# Side-chain changes in an antibody Fv modelled against a DUF1840 protein

The target was a DUF1840 domain-containing protein from Alcaligenaceae.

Target sequence: MLVVFHSKAAAEVLMFKEHALPILKAAGKPYTDSMPDRGVITRDQLAQAIAGIENAISANPDSAIPFDNDQNDSKEHPVSQAVSFRRRAWPLLAMLKLSRDEDADVLWEPAPTTW

Starting Fv (heavy-chain residues prefixed H:, light-chain L:, target residues unprefixed, each chain numbered sequentially): VH: EVQLVQSGAEVKKPGASVKVSCKASGYTFAIYFMYWVRQAPGQGLEWIGEIFPYKDHTNFNEKFKSRATLTVDTSTSTAYLELSSLRSEDTAVYYCARLDYVSYWGQGTLVTVSS VL: DIQMTQSPSSLSASVGDRVTITCKASQNINKYLAWFQQKPGKAPKGLIYSASYLESGVPSRFSGSGSGTDFTLTISSLQPEDFATYYCQQDYGISITFGQGTKVEIK

All structures and binding effects here were predicted by computation, and none was measured.

## Round 1: glycine in place of H:Thr28, proline in place of H:Ile31

Glycine in place of H:Thr28 with proline in place of H:Ile31 likely made the Fv a looser binder. In CDR-H1, the threonine had touched Ala11 and hydrogen-bonded to its backbone, while the isoleucine lay against helical Ala94. The variant could not be placed reliably. Either change might have disturbed the loop, and the starting design remained the current lead.

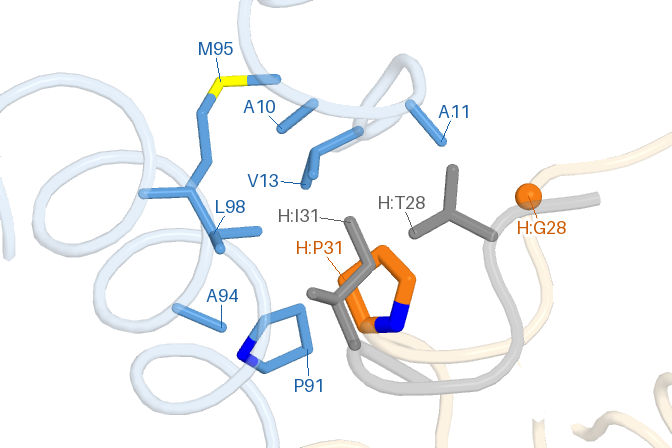
Glycine at H:28 and proline at H:31 are shown near Ala11 and Ala94, with old side chains gray, new ones orange and target residues blue. Here and below, any dashes link polar atoms that lie close in one sampled model; the text goes by what most predictions agree on, which may be fewer bonds.

## Round 2: valine in place of L:Ile94

Valine in place of L:Ile94 was predicted to be binding-neutral. The shorter CDR-L3 side chain no longer reached Val79, but the backbone hydrogen bond to Arg87 survived, suggesting that this bond mattered more. Isoleucine stayed.

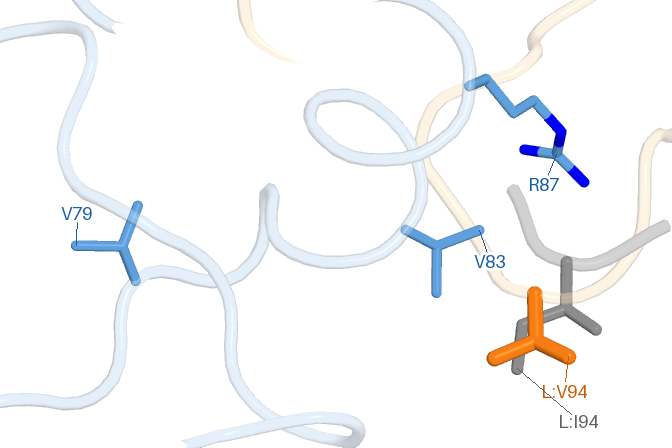
Valine at L:94 is shown with Val79, Val83 and Arg87.

## Round 3: arginine in place of L:Tyr53

For arginine in place of L:Tyr53, the computed verdict was destabilizing for binding. The CDR-L2 tyrosine had rested on the strand residues Leu2 and Phe16, and the variant's pose was uncertain. A flexible, charged side chain probably covered that hydrophobic patch less well than a ring. The change was dropped.

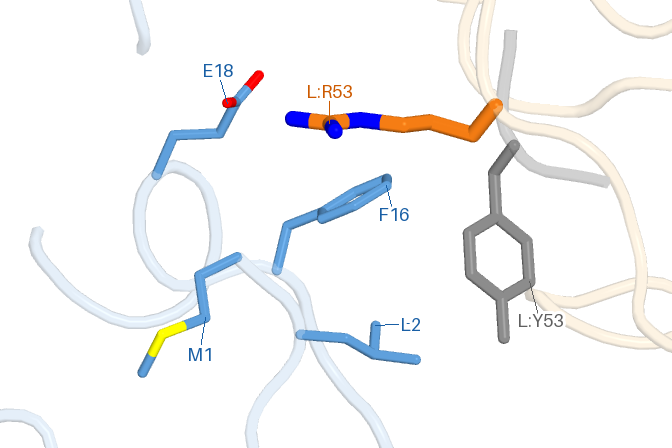
Arginine at L:53 is shown with Leu2, Phe16 and Glu18.

## Round 4: leucine in place of H:Tyr54, glutamine in place of H:Lys55

With leucine in place of H:Tyr54 and glutamine in place of H:Lys55, predicted binding was about unchanged. In CDR-H2, leucine kept the tyrosine's contact with Ala94 but lost Lys97 and Leu98. Glutamine still touched Trp90 and removed a positive charge close to Lys97. Lost packing and relieved repulsion may have cancelled. Neither change was kept.

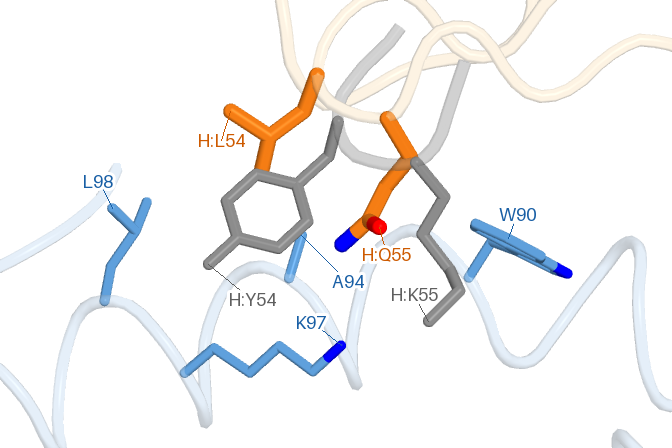
Leucine at H:54 and glutamine at H:55 are shown with Trp90, Ala94, Lys97 and Leu98.

## Round 5: glutamate in place of H:Ile31

Introducing glutamate in place of H:Ile31 sharply lowered predicted binding. Isoleucine had offered a nonpolar surface to Ala94, and no dependable pose emerged without it. Shielding a carboxylate from water against such a surface is costly, which may explain the loss. Isoleucine was retained.

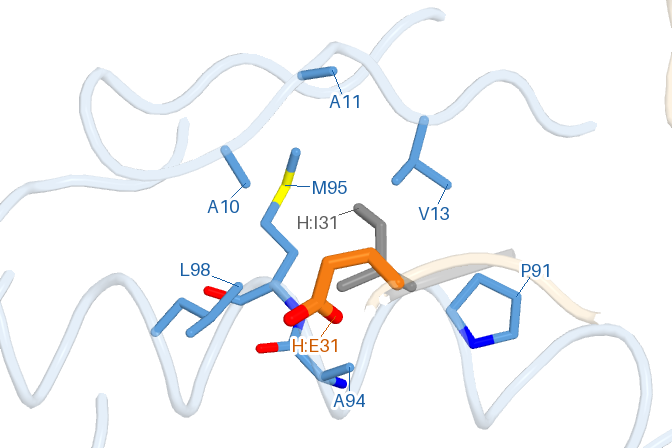
Glutamate at H:31 is shown near Ala94, Met95 and Leu98, with the variant laid onto the earlier design's pose.

## Round 6: leucine in place of H:Tyr54

Leucine in place of H:Tyr54, this time alone, likely loosened binding relative to the current lead. The tyrosine had spanned Ala94, Lys97 and Leu98, whereas the variant's position was unresolved. This supported the idea that glutamine had offset a packing loss in round 4, although glutamine was never tested alone. Tyrosine stayed.

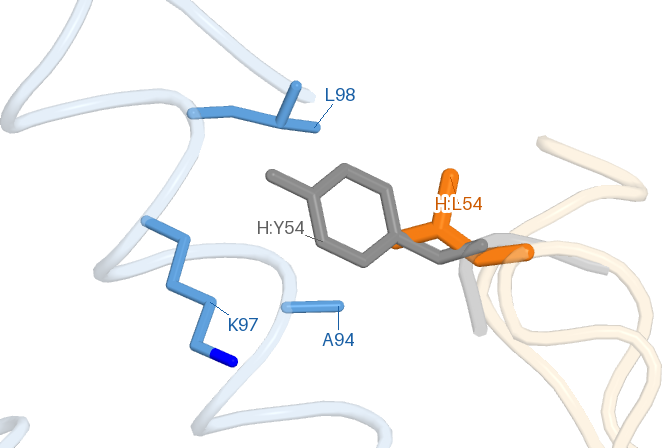
Leucine at H:54 is shown with Ala94, Lys97 and Leu98.

## Round 7: asparagine in place of L:Ser50

Asparagine in place of L:Ser50 was a predicted gain for binding. It preserved the CDR-L2 contact with Phe16 and added hydrogen bonds to Glu18 and His19, plausibly because the amide reached farther than the hydroxyl. Elsewhere, L:Tyr92 picked up Gln81 and H:Thr28 lost its bond to Ala11. This variant became the current lead.

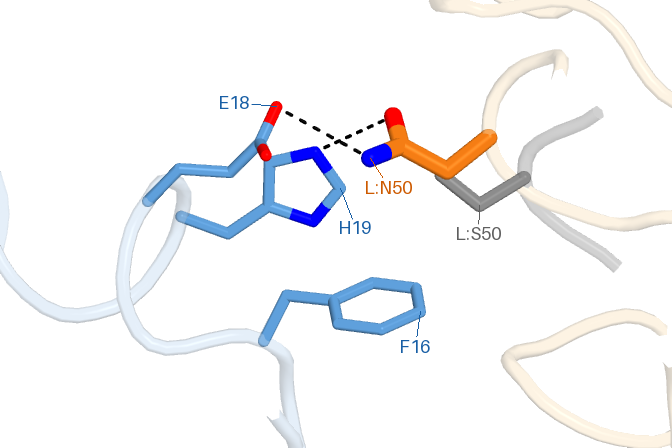
Asparagine at L:50 is shown with Phe16, Glu18 and His19.

## Round 8: isoleucine in place of H:Phe52, asparagine in place of L:Tyr92

Isoleucine in place of H:Phe52 with asparagine in place of L:Tyr92 was computed to be strongly destabilizing for binding. The CDR-H2 phenylalanine had covered Trp90, Pro91 and Ala94. The CDR-L3 tyrosine had hydrogen-bonded to Glu76 and lain along Ser80, Gln81 and Ser84. With both rings gone, no trustworthy pose was found, and this round could not apportion the loss. Both changes were discarded.

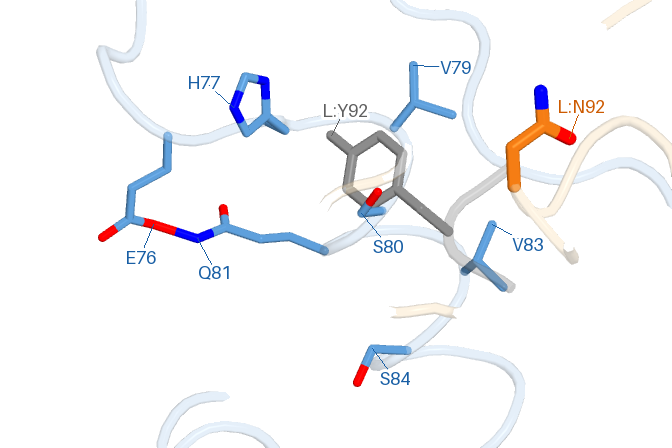
Asparagine at L:92 is shown with Glu76, Ser80, Gln81 and Ser84.

## Round 9: phenylalanine in place of H:Tyr54

When phenylalanine was introduced in place of H:Tyr54, the modelled verdict was essentially no change. Unlike leucine, it still reached Ala94, Lys97 and Leu98, so the ring seemed to matter more than the hydroxyl. Elsewhere, H:Tyr101 gained Met15 and Phe16, H:Thr28 regained its hydrogen bond, and L:Asn50 lost its own. The current lead stood.

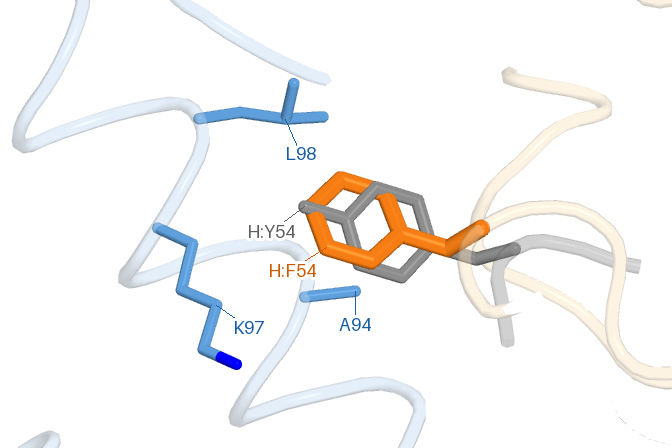
Phenylalanine at H:54 is shown with Ala94, Lys97 and Leu98.

## Round 10: isoleucine in place of H:Thr28

Introducing isoleucine in place of H:Thr28 lowered predicted binding. Threonine only grazed Ala11 in the current lead, while isoleucine packed against it, so the contacts did not explain the result. Threonine's hydrogen bond to the Ala11 backbone in other models hinted that a polar group suited this spot. Threonine stayed.

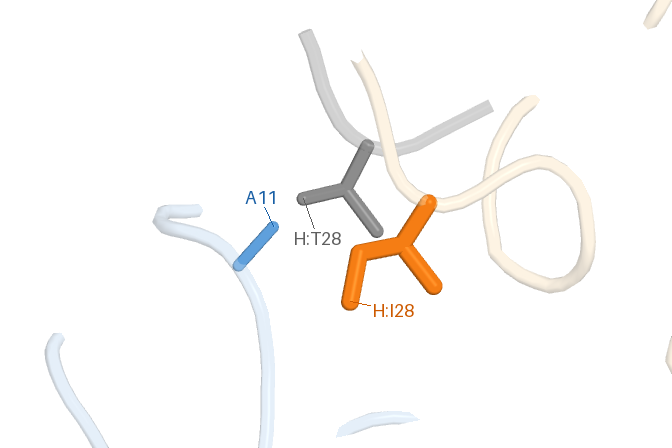
Isoleucine at H:28 is shown with Ala11.

## Round 11: lysine in place of L:Tyr53

Lysine in place of L:Tyr53 likely made a much looser binder than the current lead. The tyrosine had lain against Phe16, and the variant could not be docked with confidence. As with arginine, a long cationic side chain appeared a poor substitute for ring-to-ring contact. The change was set aside.

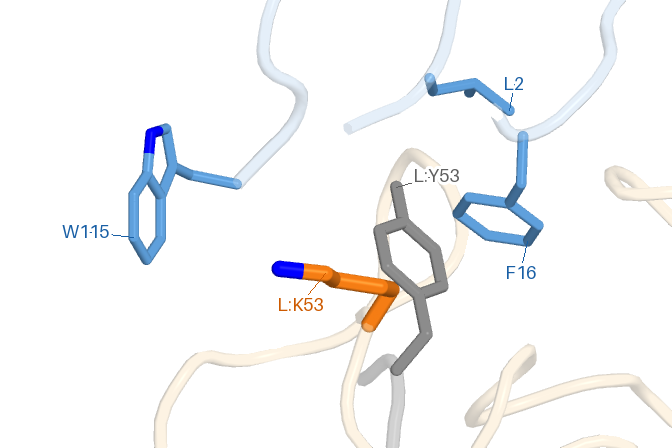
Lysine at L:53 is shown with Leu2, Phe16 and Trp115.

## Round 12: tyrosine in place of H:His57

Tyrosine in place of H:His57 was a computed gain for binding. Both residues packed against Trp90 from CDR-H2, and the larger ring may have covered the indole better. H:Thr28 recovered its bond to Ala11, while L:Asn50 lost its bond to His19. The change was carried into the current lead.

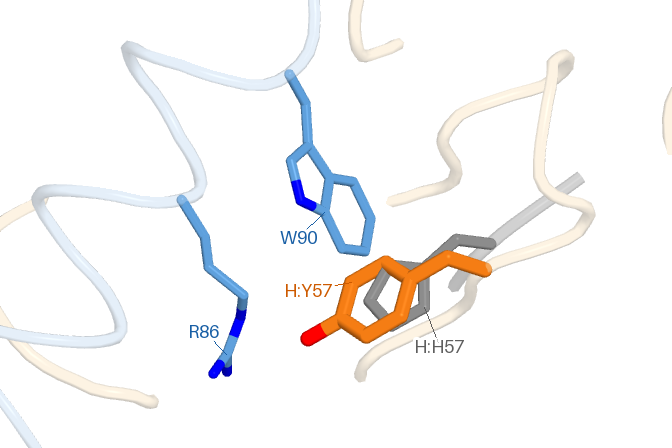
Tyrosine at H:57 is shown with Arg86 and Trp90.

## Round 13: histidine in place of H:Tyr32, lysine in place of L:Tyr92

Histidine in place of H:Tyr32 with lysine in place of L:Tyr92 was predicted to be stabilizing for binding. In CDR-H1, histidine kept the hydrogen bond to the Glu12 backbone and added contact with Val13. Lysine traded the tyrosine's packing and hydrogen bond for a salt bridge with Glu76, and its backbone bonded to Ser80.

H:Ile31 also gained Met95 and Leu98, while the light chain shed contacts with Leu2, Ser84 and Arg88. Charge pairing and a closer CDR-H1 fit were both plausible causes, but neither was isolated. Both changes joined the current lead.

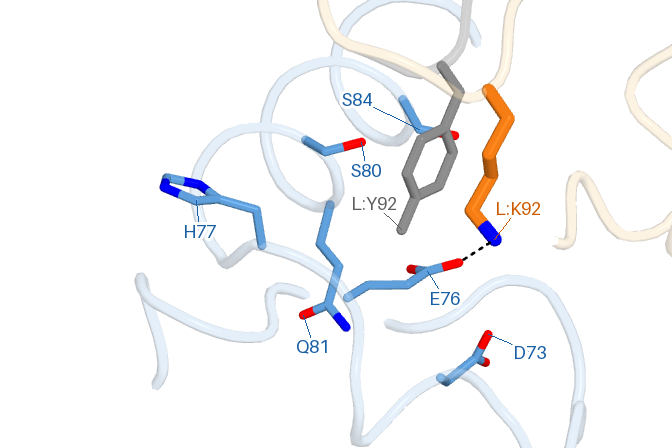
Lysine at L:92 is shown with Asp73, Glu76, Ser80 and Ser84.

## Round 14: glutamine in place of L:Asn28

With glutamine in place of L:Asn28, the predicted verdict for binding was little or no change. This CDR-L1 position went from brushing Glu76 to brushing Asn72, and seemed too peripheral for amide length to matter. Asparagine stayed.

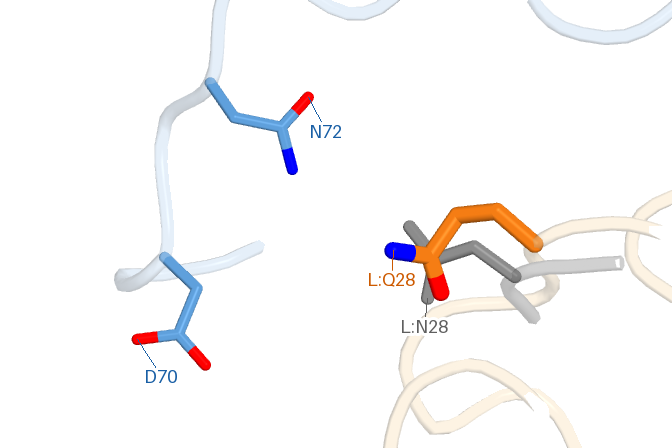
Glutamine at L:28 is shown with Asp70 and Asn72.

## Round 15: isoleucine in place of H:Phe52

Introducing isoleucine in place of H:Phe52 greatly lowered predicted binding. Isoleucine still met Trp90 and Pro91 but missed Ala94, and the nearby H:Phe33 and H:Tyr57 lost contact with Arg86. The flat ring probably seated this group of aromatics against the helix. This change alone might have accounted for round 8, although the background differed. Phenylalanine was retained.

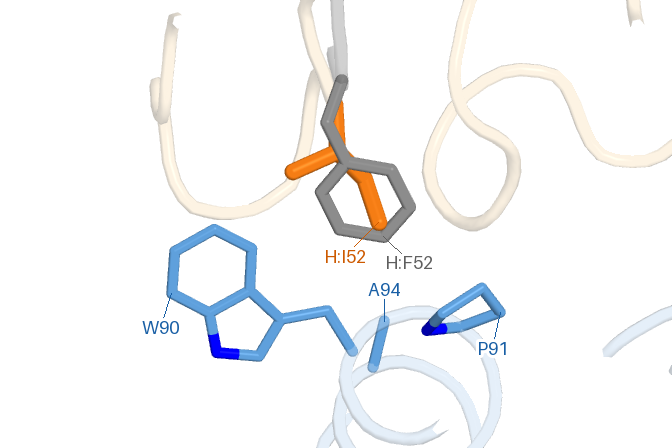
Isoleucine at H:52 is shown with Trp90, Pro91 and Ala94.

## The final design

The best design came from round 13 and was predicted to bind far better than the start, with a confidently modelled interface. It carried L:Asn50, H:Tyr57, H:His32 and L:Lys92. In its model, H:Tyr57 also hydrogen-bonded to Arg86, while L:Asn50 no longer showed its earlier contacts, leaving the basis of that gain uncertain.

Final sequence: VH: EVQLVQSGAEVKKPGASVKVSCKASGYTFAIHFMYWVRQAPGQGLEWIGEIFPYKDYTNFNEKFKSRATLTVDTSTSTAYLELSSLRSEDTAVYYCARLDYVSYWGQGTLVTVSS VL: DIQMTQSPSSLSASVGDRVTITCKASQNINKYLAWFQQKPGKAPKGLIYNASYLESGVPSRFSGSGSGTDFTLTISSLQPEDFATYYCQQDKGISITFGQGTKVEIK

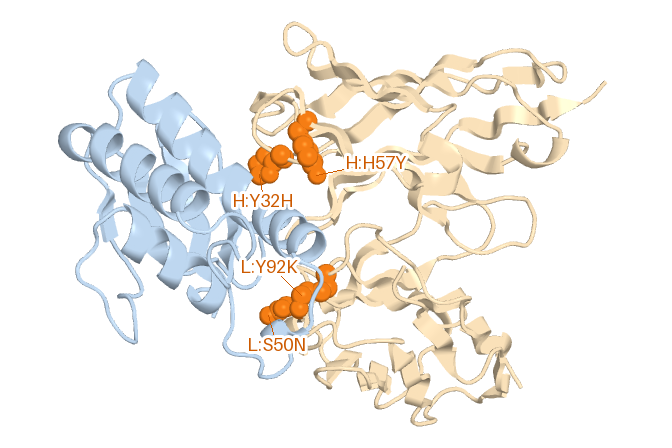
The whole final complex is shown with the target pale blue, the binder pale orange and side chains that differ from the start as orange spheres.

## What the predictions favored against this target

The helical face from Trp90 to Leu98 favored broad nonpolar contact: phenylalanine at H:52, either tyrosine or phenylalanine at H:54, tyrosine at H:57 and isoleucine at H:31. The strand patch around Phe16 favored tyrosine at L:53 and was also covered by H:Tyr101, which was never varied.

Charged target residues were met by polar partners. Arg87 paired with H:Glu50 and the CDR-L3 backbone, and Arg88 with L:Asp91, though neither acidic residue was tested. Lysine at L:92, facing Glu76, was favored together with histidine at H:32. Threonine suited H:28 beside the Ala11 backbone, and asparagine outperformed serine at L:50. Conservative changes at L:28 and L:94 made little predicted difference.

The predictions argued against positive charge at L:53, glutamate at H:31, isoleucine at H:28 or H:52, leucine alone at H:54, and glycine at H:28 combined with proline at H:31.